Substitutions in a nanobody against a Chloroflexota PIN domain protein

The target is a PIN domain-containing protein from Chloroflexota: MNDRPPIFVDTGPWIGLMDPRDQWRNDAEREMATLNQQGRILVTTNWVLAEAYTGLVDRISRAAIARLRAMVYESSLIKVVRIDEFIEIAAWRKFLRYDDKDVSMTDCTSFAVMEQFGLNMAFTFDEHFRQVGFLALPQIDQE

The starting nanobody, numbered sequentially like the target, is: DVQLVESGGGLVQPGGSLRLSCAASESIVSTYAMAWYRQGPGEQRELVAVILINGNTRYADSVKGRFTISRDNAKNMVYLLMSNLRPEDTAVYYCNREFWGPWGQGTQVTVSS

The predicted pose of the binder on its target:
């Protein structure tokens, strides 16, 4: 079951799953349900989660944000990579290199994690992941 | 299919040392973060050590300073050098790409006085 590649989860999907008014709500729910049904291992970072919590602060209650955190850290299928100094330095170099793109520093830490851990697929609504060479879910032309 | 075969386990006295080996498919050791996990009796499997593609390493707090993960890309091997072993290190040890399953048979390490 878990012989399939892990999936990196970006900020947008976390926000979409928690905010009923988010433009990506339905897409986020549908894709997460598919990934859960497949038993996929999901990987995210403490920086992505911090970005999601911050983005949700004016959209949902602090109690609901706490429930997101609990769900993530209590799941045996969701793994949280802590951004250490080495990943941060690698991400900073990417941030400076992508000066022609509107790429956040958090995205650059995600790219560095994906590169250094050998992950090639992300659950994201951010086109920057495809632009830098990763595969993205939901797939655009799968059906 | 990727195959990973763990070896090198055995019975060792507290304070002793042991080196575990993991033989992997030709290209996998340099292409993914590689990890050692362990599972003690009645316990959940836990991450012990990881070596990233760029060679950086991370360790569980319980083994920092005592265990060293390394690899040999040319031989497609990953190693875990365990020093100053304690009874609580007793477990089946597994090697895999980090965040991947399924798991193989593992190799048993028993630390007993």
């Amino acid at each position: 079951m878990n012989d399939r590649p892990p999936i990196f989860v970006d900020t947008g999907p976390w926000i979409g799953l928690m905010d009923p008014r988010d433009q990506w709500r339905n897409d986020a729910e549908r894709e997460m349900a598919t990934l859960n049904q497949q038993g996929r291992i999901l990987v995210t970072t403490n920086w992505v989660l911090a970005e999601a919590y911050t983005g949700l602060v004016d959209r949902i209650s602090r109690a609901a944000i706490a429930r997101l955190r609990a769900m993530v850290y209590e799941s045996s299928l969701i793994k949280v990579v802590r951004i250490d100094e080495f990943i941060e330095i690698a991400a900073w170099r990417k941030f400076l290199r992508y000066d022609d793109k509107d790429v956040s520093m958090t995205d650059c830490t995600s790219f560095a994690v994906m590169e250094q851990f050998g992950l090639n697929m992300a659950f994201t609504f951010d086109e920057h992941f495809r632009q830098v060479g990763f595969l993205a879910l939901p797939q655009i032309d799968q059906e | 299919d990727v195959q990973l075969v763990e070896s090198g386990g055995g019975l060792v006295q507290p304070g002793g040392s042991l080196r575990l080996s993991c033989a992997a498919s030709e290209s996998i050791v340099s292409t993914y973060a590689m990890a050692w996990y362990r599972q003690g009796p009645g316990e959940q499997r836990e991450l012990v050590a990881v070596i990233l593609i760029n060679g950086n390493t991370r360790y569980a707090d319980s083994v920092k300073g005592r265990f060293t993960i390394s690899r040999d890309n040319a031989k497609n091997m990953v190693y875990l050098l365990m020093s100053n072993l304690r009874p609580e290190d007793t477990a089946v040890y597994y090697c895999n790409r980090e965040f991947w399953g399924p798991w193989g048979q593992g190799t048993q390490v028993t630390v007993s006085s």

Every structure and every change in binding described here comes from prediction rather than measurement.

The first round substitutes I to L at position 53 and N to G at position 56, and the resulting binder computationally compares very unfavorably with the incumbent, the starting design. In that design's CDR2, I53 rests against the target's Q116 and shares a backbone hydrogen bond with it, while N56 lies against the target's F86. The variant cannot be placed reliably on the target. Leucine branches differently and glycine loosens a loop, so either might be responsible.

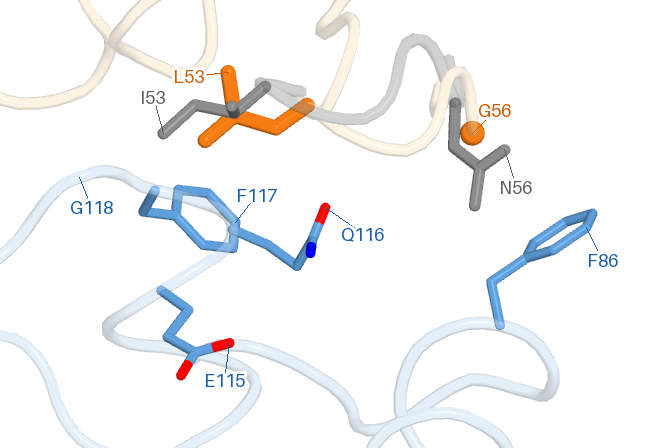
The substitutions I to L at 53 and N to G at 56 are shown near target F86, Q116 and F117, with old side chains gray, new ones orange and target residues blue. Only one of the repeated predictions is pictured each time, with dashes for its possible hydrogen bonds; only those that persist from model to model count as bonds in the text.

With Y to L at position 32 and R to G at position 58 introduced, predicted affinity falls sharply. The binder's Y32, in CDR1, lies against target G118. Its R58, in CDR2, forms a salt bridge with target D84 and a hydrogen bond to the backbone of target R82. Glycine has no side chain to supply either bond, though this pairing cannot isolate its effect. No dependable pose emerges, and the incumbent stays.

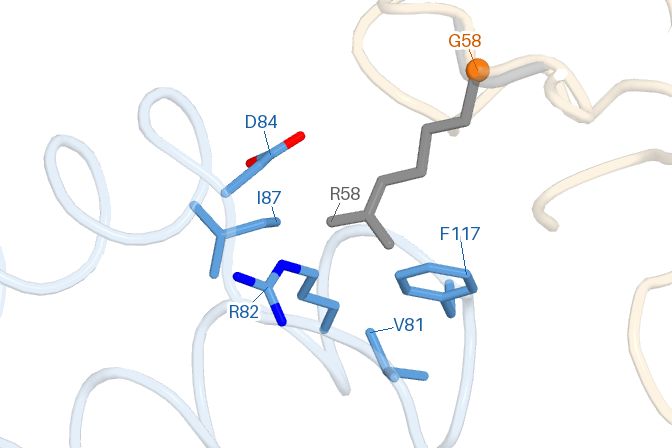
R to G at 58 is shown near target R82 and D84, with the variant laid onto the incumbent's pose.

Substituting R to N at position 58 alone gives a predicted loss of affinity. Again the binding mode is uncertain. Asparagine can donate hydrogen bonds, but it is short and neutral, which suggests that arginine's reach and charge matter for engaging the target's R82 and D84 together.

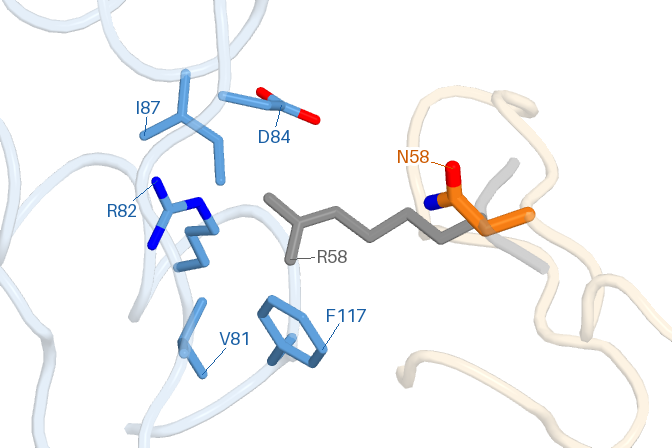
R to N at 58 is shown near target V81, R82 and D84.

A binder carrying R to D at position 58 and W to L at position 100 is computed to bind far less well than the incumbent. Aspartate would bring a negative charge toward the target's acidic D84. Leucine removes the broad CDR3 ring that covers the target's D3, P5 and P6. Both are plausible costs, and the variant has no trustworthy pose from which to judge them.

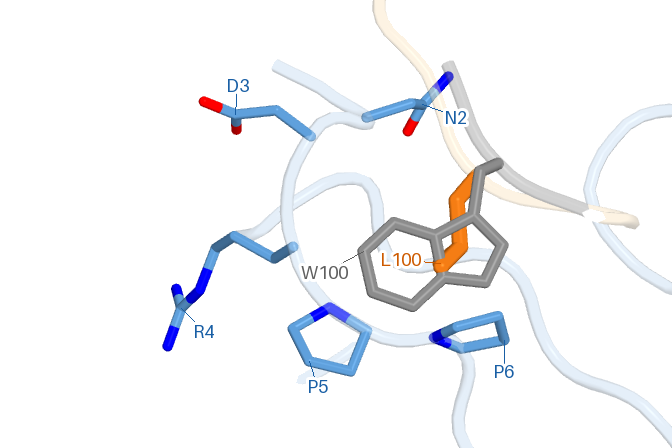
W to L at 100 is shown near target D3, P5 and P6, with the variant laid onto the incumbent's pose.

With Y to N at position 32 introduced, predicted affinity rises, and this variant becomes the incumbent. The tyrosine's contact with target G118 disappears, and the asparagine makes no consistent contact in its place. The contacts do not explain the gain, but the binder evidently can do without this ring.

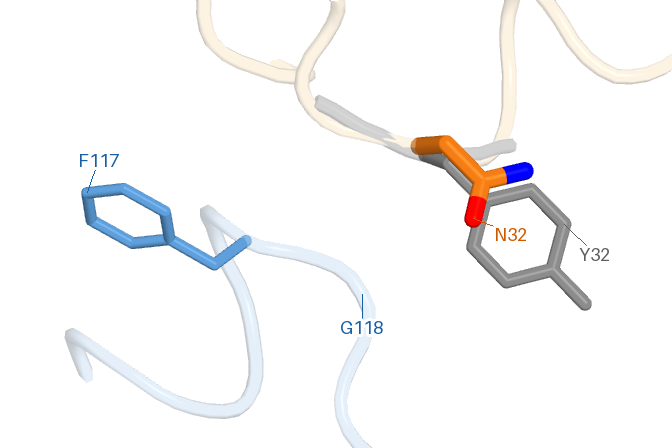
Y to N at 32 is shown near target F117 and G118.

Substituting F to R at position 99 and W to D at position 100 brings a large predicted loss. In the incumbent, F99 of CDR3 nestles among the target's P6, V43, K79, V81 and F117, with W100 covering the neighboring prolines. The variant has no reliable placement. Two charged groups probably suit this largely nonpolar surface poorly, although their separate costs are unknown.

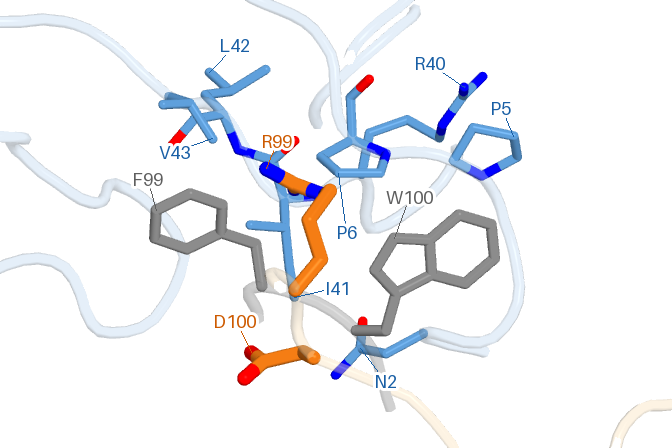
F to R at 99 and W to D at 100 are shown near target P5, P6 and V43, with the variant laid onto the incumbent's pose.

Computationally, the binder carrying W to Y at position 100 compares favorably with the incumbent and replaces it. Tyrosine still lies against the target's P5 and P6, consistent with the way aromatic faces stack on proline rings. It gives up the contact with target D3, and the binder's F99 loses touch with target V81. The smaller ring may fit more comfortably, but the contacts alone do not show why.

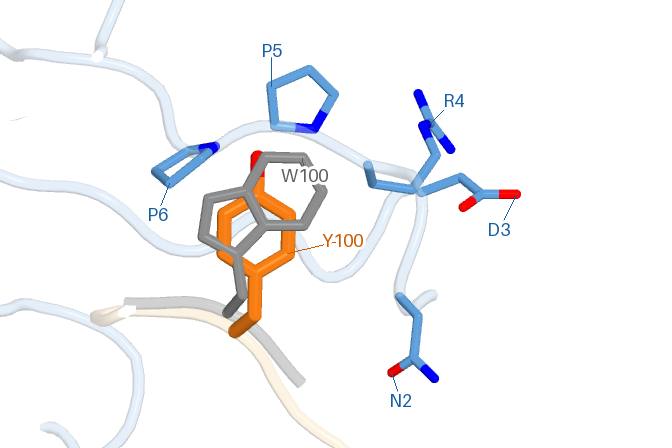
W to Y at 100 is shown near target D3, P5 and P6.

With L to F at position 52 and I to Y at position 53 introduced, predicted affinity drops steeply. The incumbent's L52 sits against target Q116 and F117, and its I53 pairs with the backbone of Q116. The variant settles into no convincing pose. Two bulky rings may crowd this close approach of CDR2 to the target's helix, but neither can be singled out.

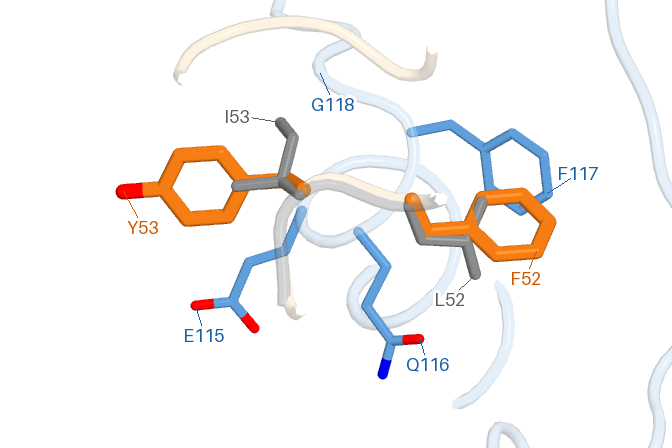
L to F at 52 and I to Y at 53 are shown near target Q116 and F117, with the variant laid onto the incumbent's pose.

Substituting Y to S at position 100 produces a large predicted loss of affinity. Serine leaves the target's P5 and P6 and only grazes its N2, while the binder's L52 loses contact with target Q116. Since serine retains a hydroxyl group, the ring appears to be what makes tyrosine useful here.

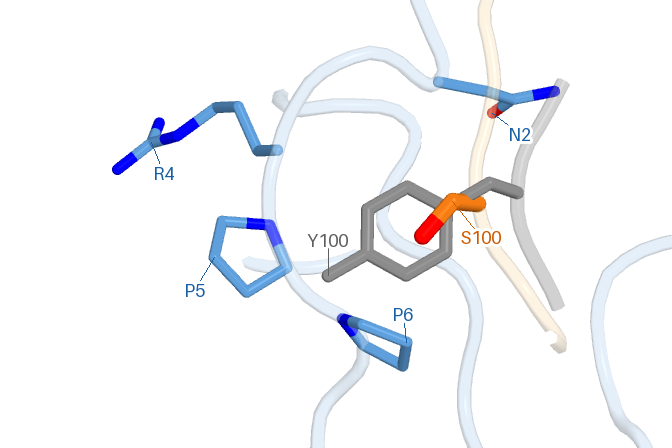
Y to S at 100 is shown near target N2, P5 and P6.

The binder carrying G to N at position 101 is predicted to bind better than the incumbent, and it takes over. In CDR3, glycine merely brushes the target's N2, and asparagine lightly touches both N2 and I41. Elsewhere, the binder's R97 gains a salt bridge with target D3, and its F99 regains target V81. The benefit may therefore come indirectly, from a small adjustment of the loop.

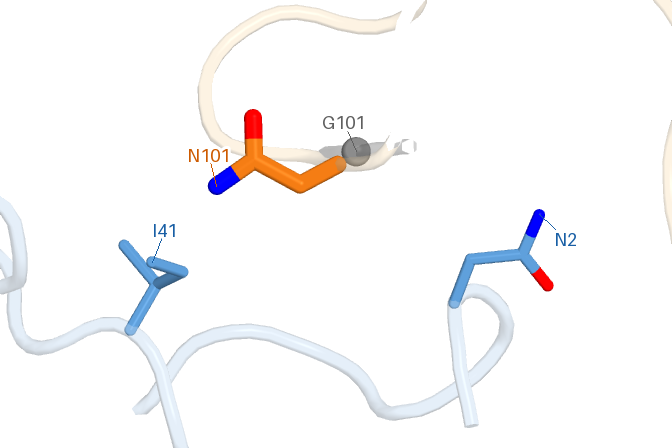
G to N at 101 is shown near target N2 and I41.

With N to R at position 101 and P to N at position 102 introduced, predicted affinity rises, and both are carried forward. The binder's R101 lies along target I41 and hydrogen-bonds to the backbone of target G39. Where its P102 touched target N2, the new asparagine rests against target D3. The backbones of both new residues hydrogen-bond to D3, while the binder's R97 loses its salt bridge there. Replacing proline frees a backbone NH, which could help, but the credit belongs to the pair.

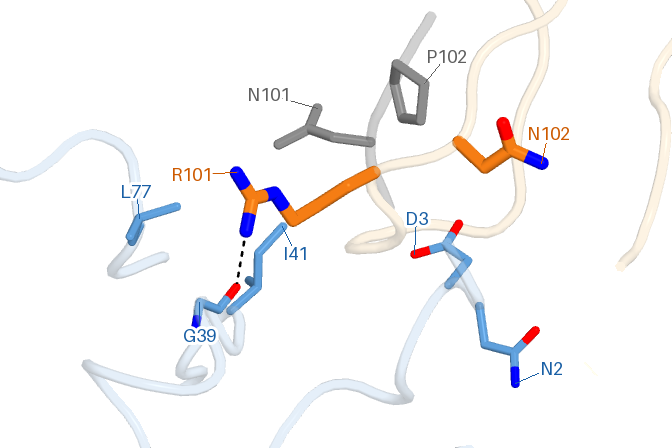
N to R at 101 and P to N at 102 are shown near target D3, G39 and I41.

Substituting R to K at position 101 leaves predicted affinity about level, so the incumbent keeps its arginine. Lysine reproduces the hydrogen bonds to target D3 and G39 and the contact with target I41. A long, flexible chain ending in a positively charged donor seems sufficient.

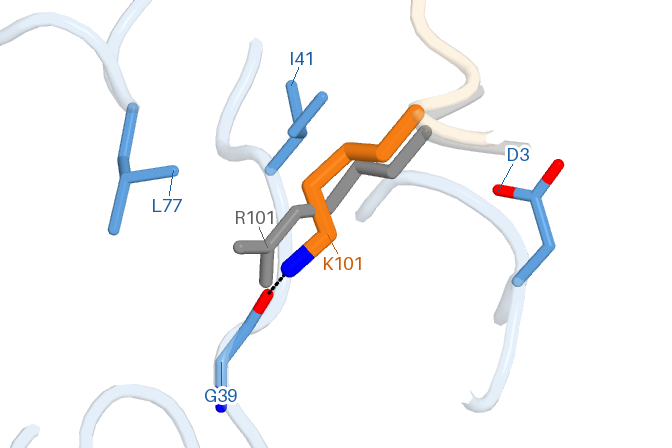
R to K at 101 is shown near target D3, G39 and I41.

Computationally, the binder carrying R to F at position 101 compares unfavorably with the incumbent. Phenylalanine touches the target's I41 and K79, but the hydrogen bonds to target G39 and D3 vanish, including the one from the binder's neighboring N102. Nonpolar contact apparently cannot make up for that polar network.

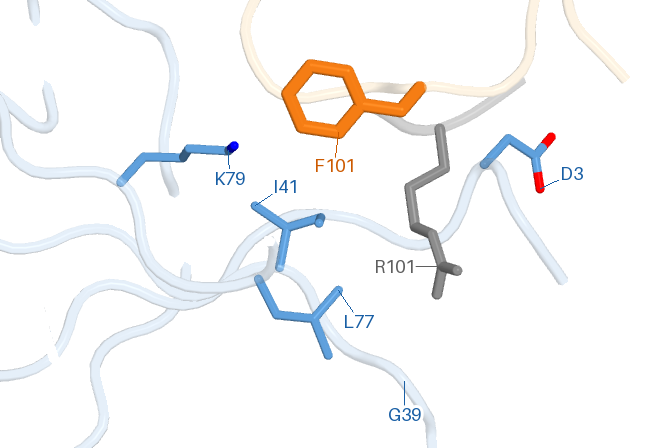
R to F at 101 is shown near target D3, G39, I41 and K79.

With R to Y at position 58 introduced, predicted affinity falls. Tyrosine reaches target D84, resting against it and forming a hydrogen bond, but it provides neither the salt bridge nor the bond to the backbone of target R82. As with asparagine, a neutral donor seems an incomplete replacement for arginine.

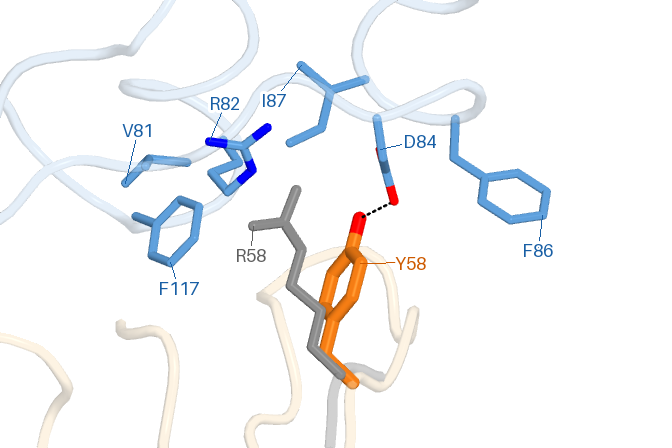
R to Y at 58 is shown near target R82, D84 and F86.

Substituting L to K at position 52 results in a large predicted loss. Lysine stays against target F117, leaves Q116 and forms a salt bridge with D84. Meanwhile, the binder's R58 loses its bonds to both D84 and R82, and its Y100 loses a contact with target R4. The lysine probably competes with R58 for the same acid, so a new salt bridge can cost more than it contributes.

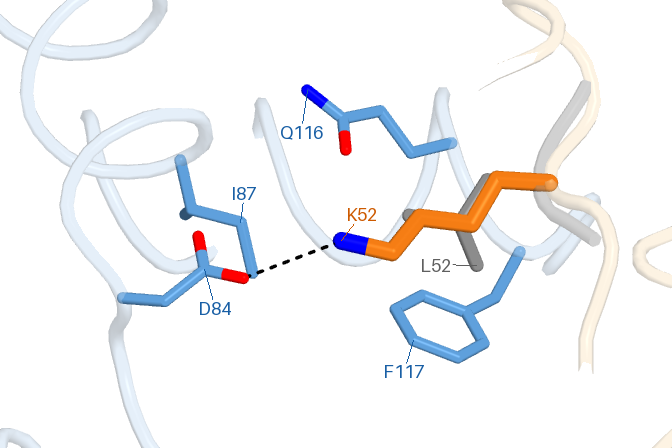
L to K at 52 is shown near target D84, Q116 and F117.

The best design overall carries Y to N at position 32, W to Y at 100, G to R at 101 and P to N at 102. It is predicted to bind far better than the start, with a confidently modelled interface, and its sequence is: DVQLVESGGGLVQPGGSLRLSCAASESIVSTNAMAWYRQGPGEQRELVAVILINGNTRYADSVKGRFTISRDNAKNMVYLLMSNLRPEDTAVYYCNREFYRNWGQGTQVTVSS

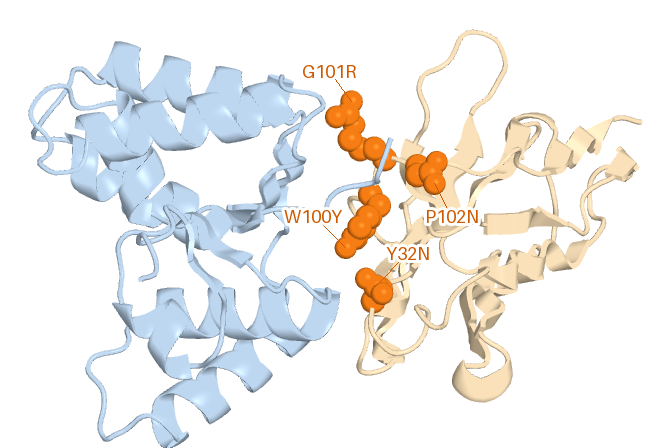
The final complex is shown with the target pale blue, the binder pale orange and the side chains that differ from the start as orange spheres.

For this target, the predictions favor a binder that surrounds the target's F117 with A33, L52, E98 and F99. Backbone hydrogen bonds join binder A33 to target F117 and binder I53 to target Q116, which also hydrogen-bonds with binder N54. Position 52 appears to suit a compact nonpolar side chain, and position 58 favors arginine for the target's R82 backbone and D84.

In CDR3, the predictions favor keeping F99 among the target's P6, V43, V81 and F117, and placing an aromatic ring, preferably tyrosine, at 100 over the target's P5 and P6. They favor arginine or lysine at 101 to span target I41 and reach G39, alongside asparagine at 102, with both backbones bonding to target D3. Position 32 does better with asparagine than tyrosine, despite making no steady contact. The predictions argue against replacing R58, putting lysine at 52, serine at 100 or phenylalanine at 101, and introducing paired charges at 99 and 100 or paired rings at 52 and 53.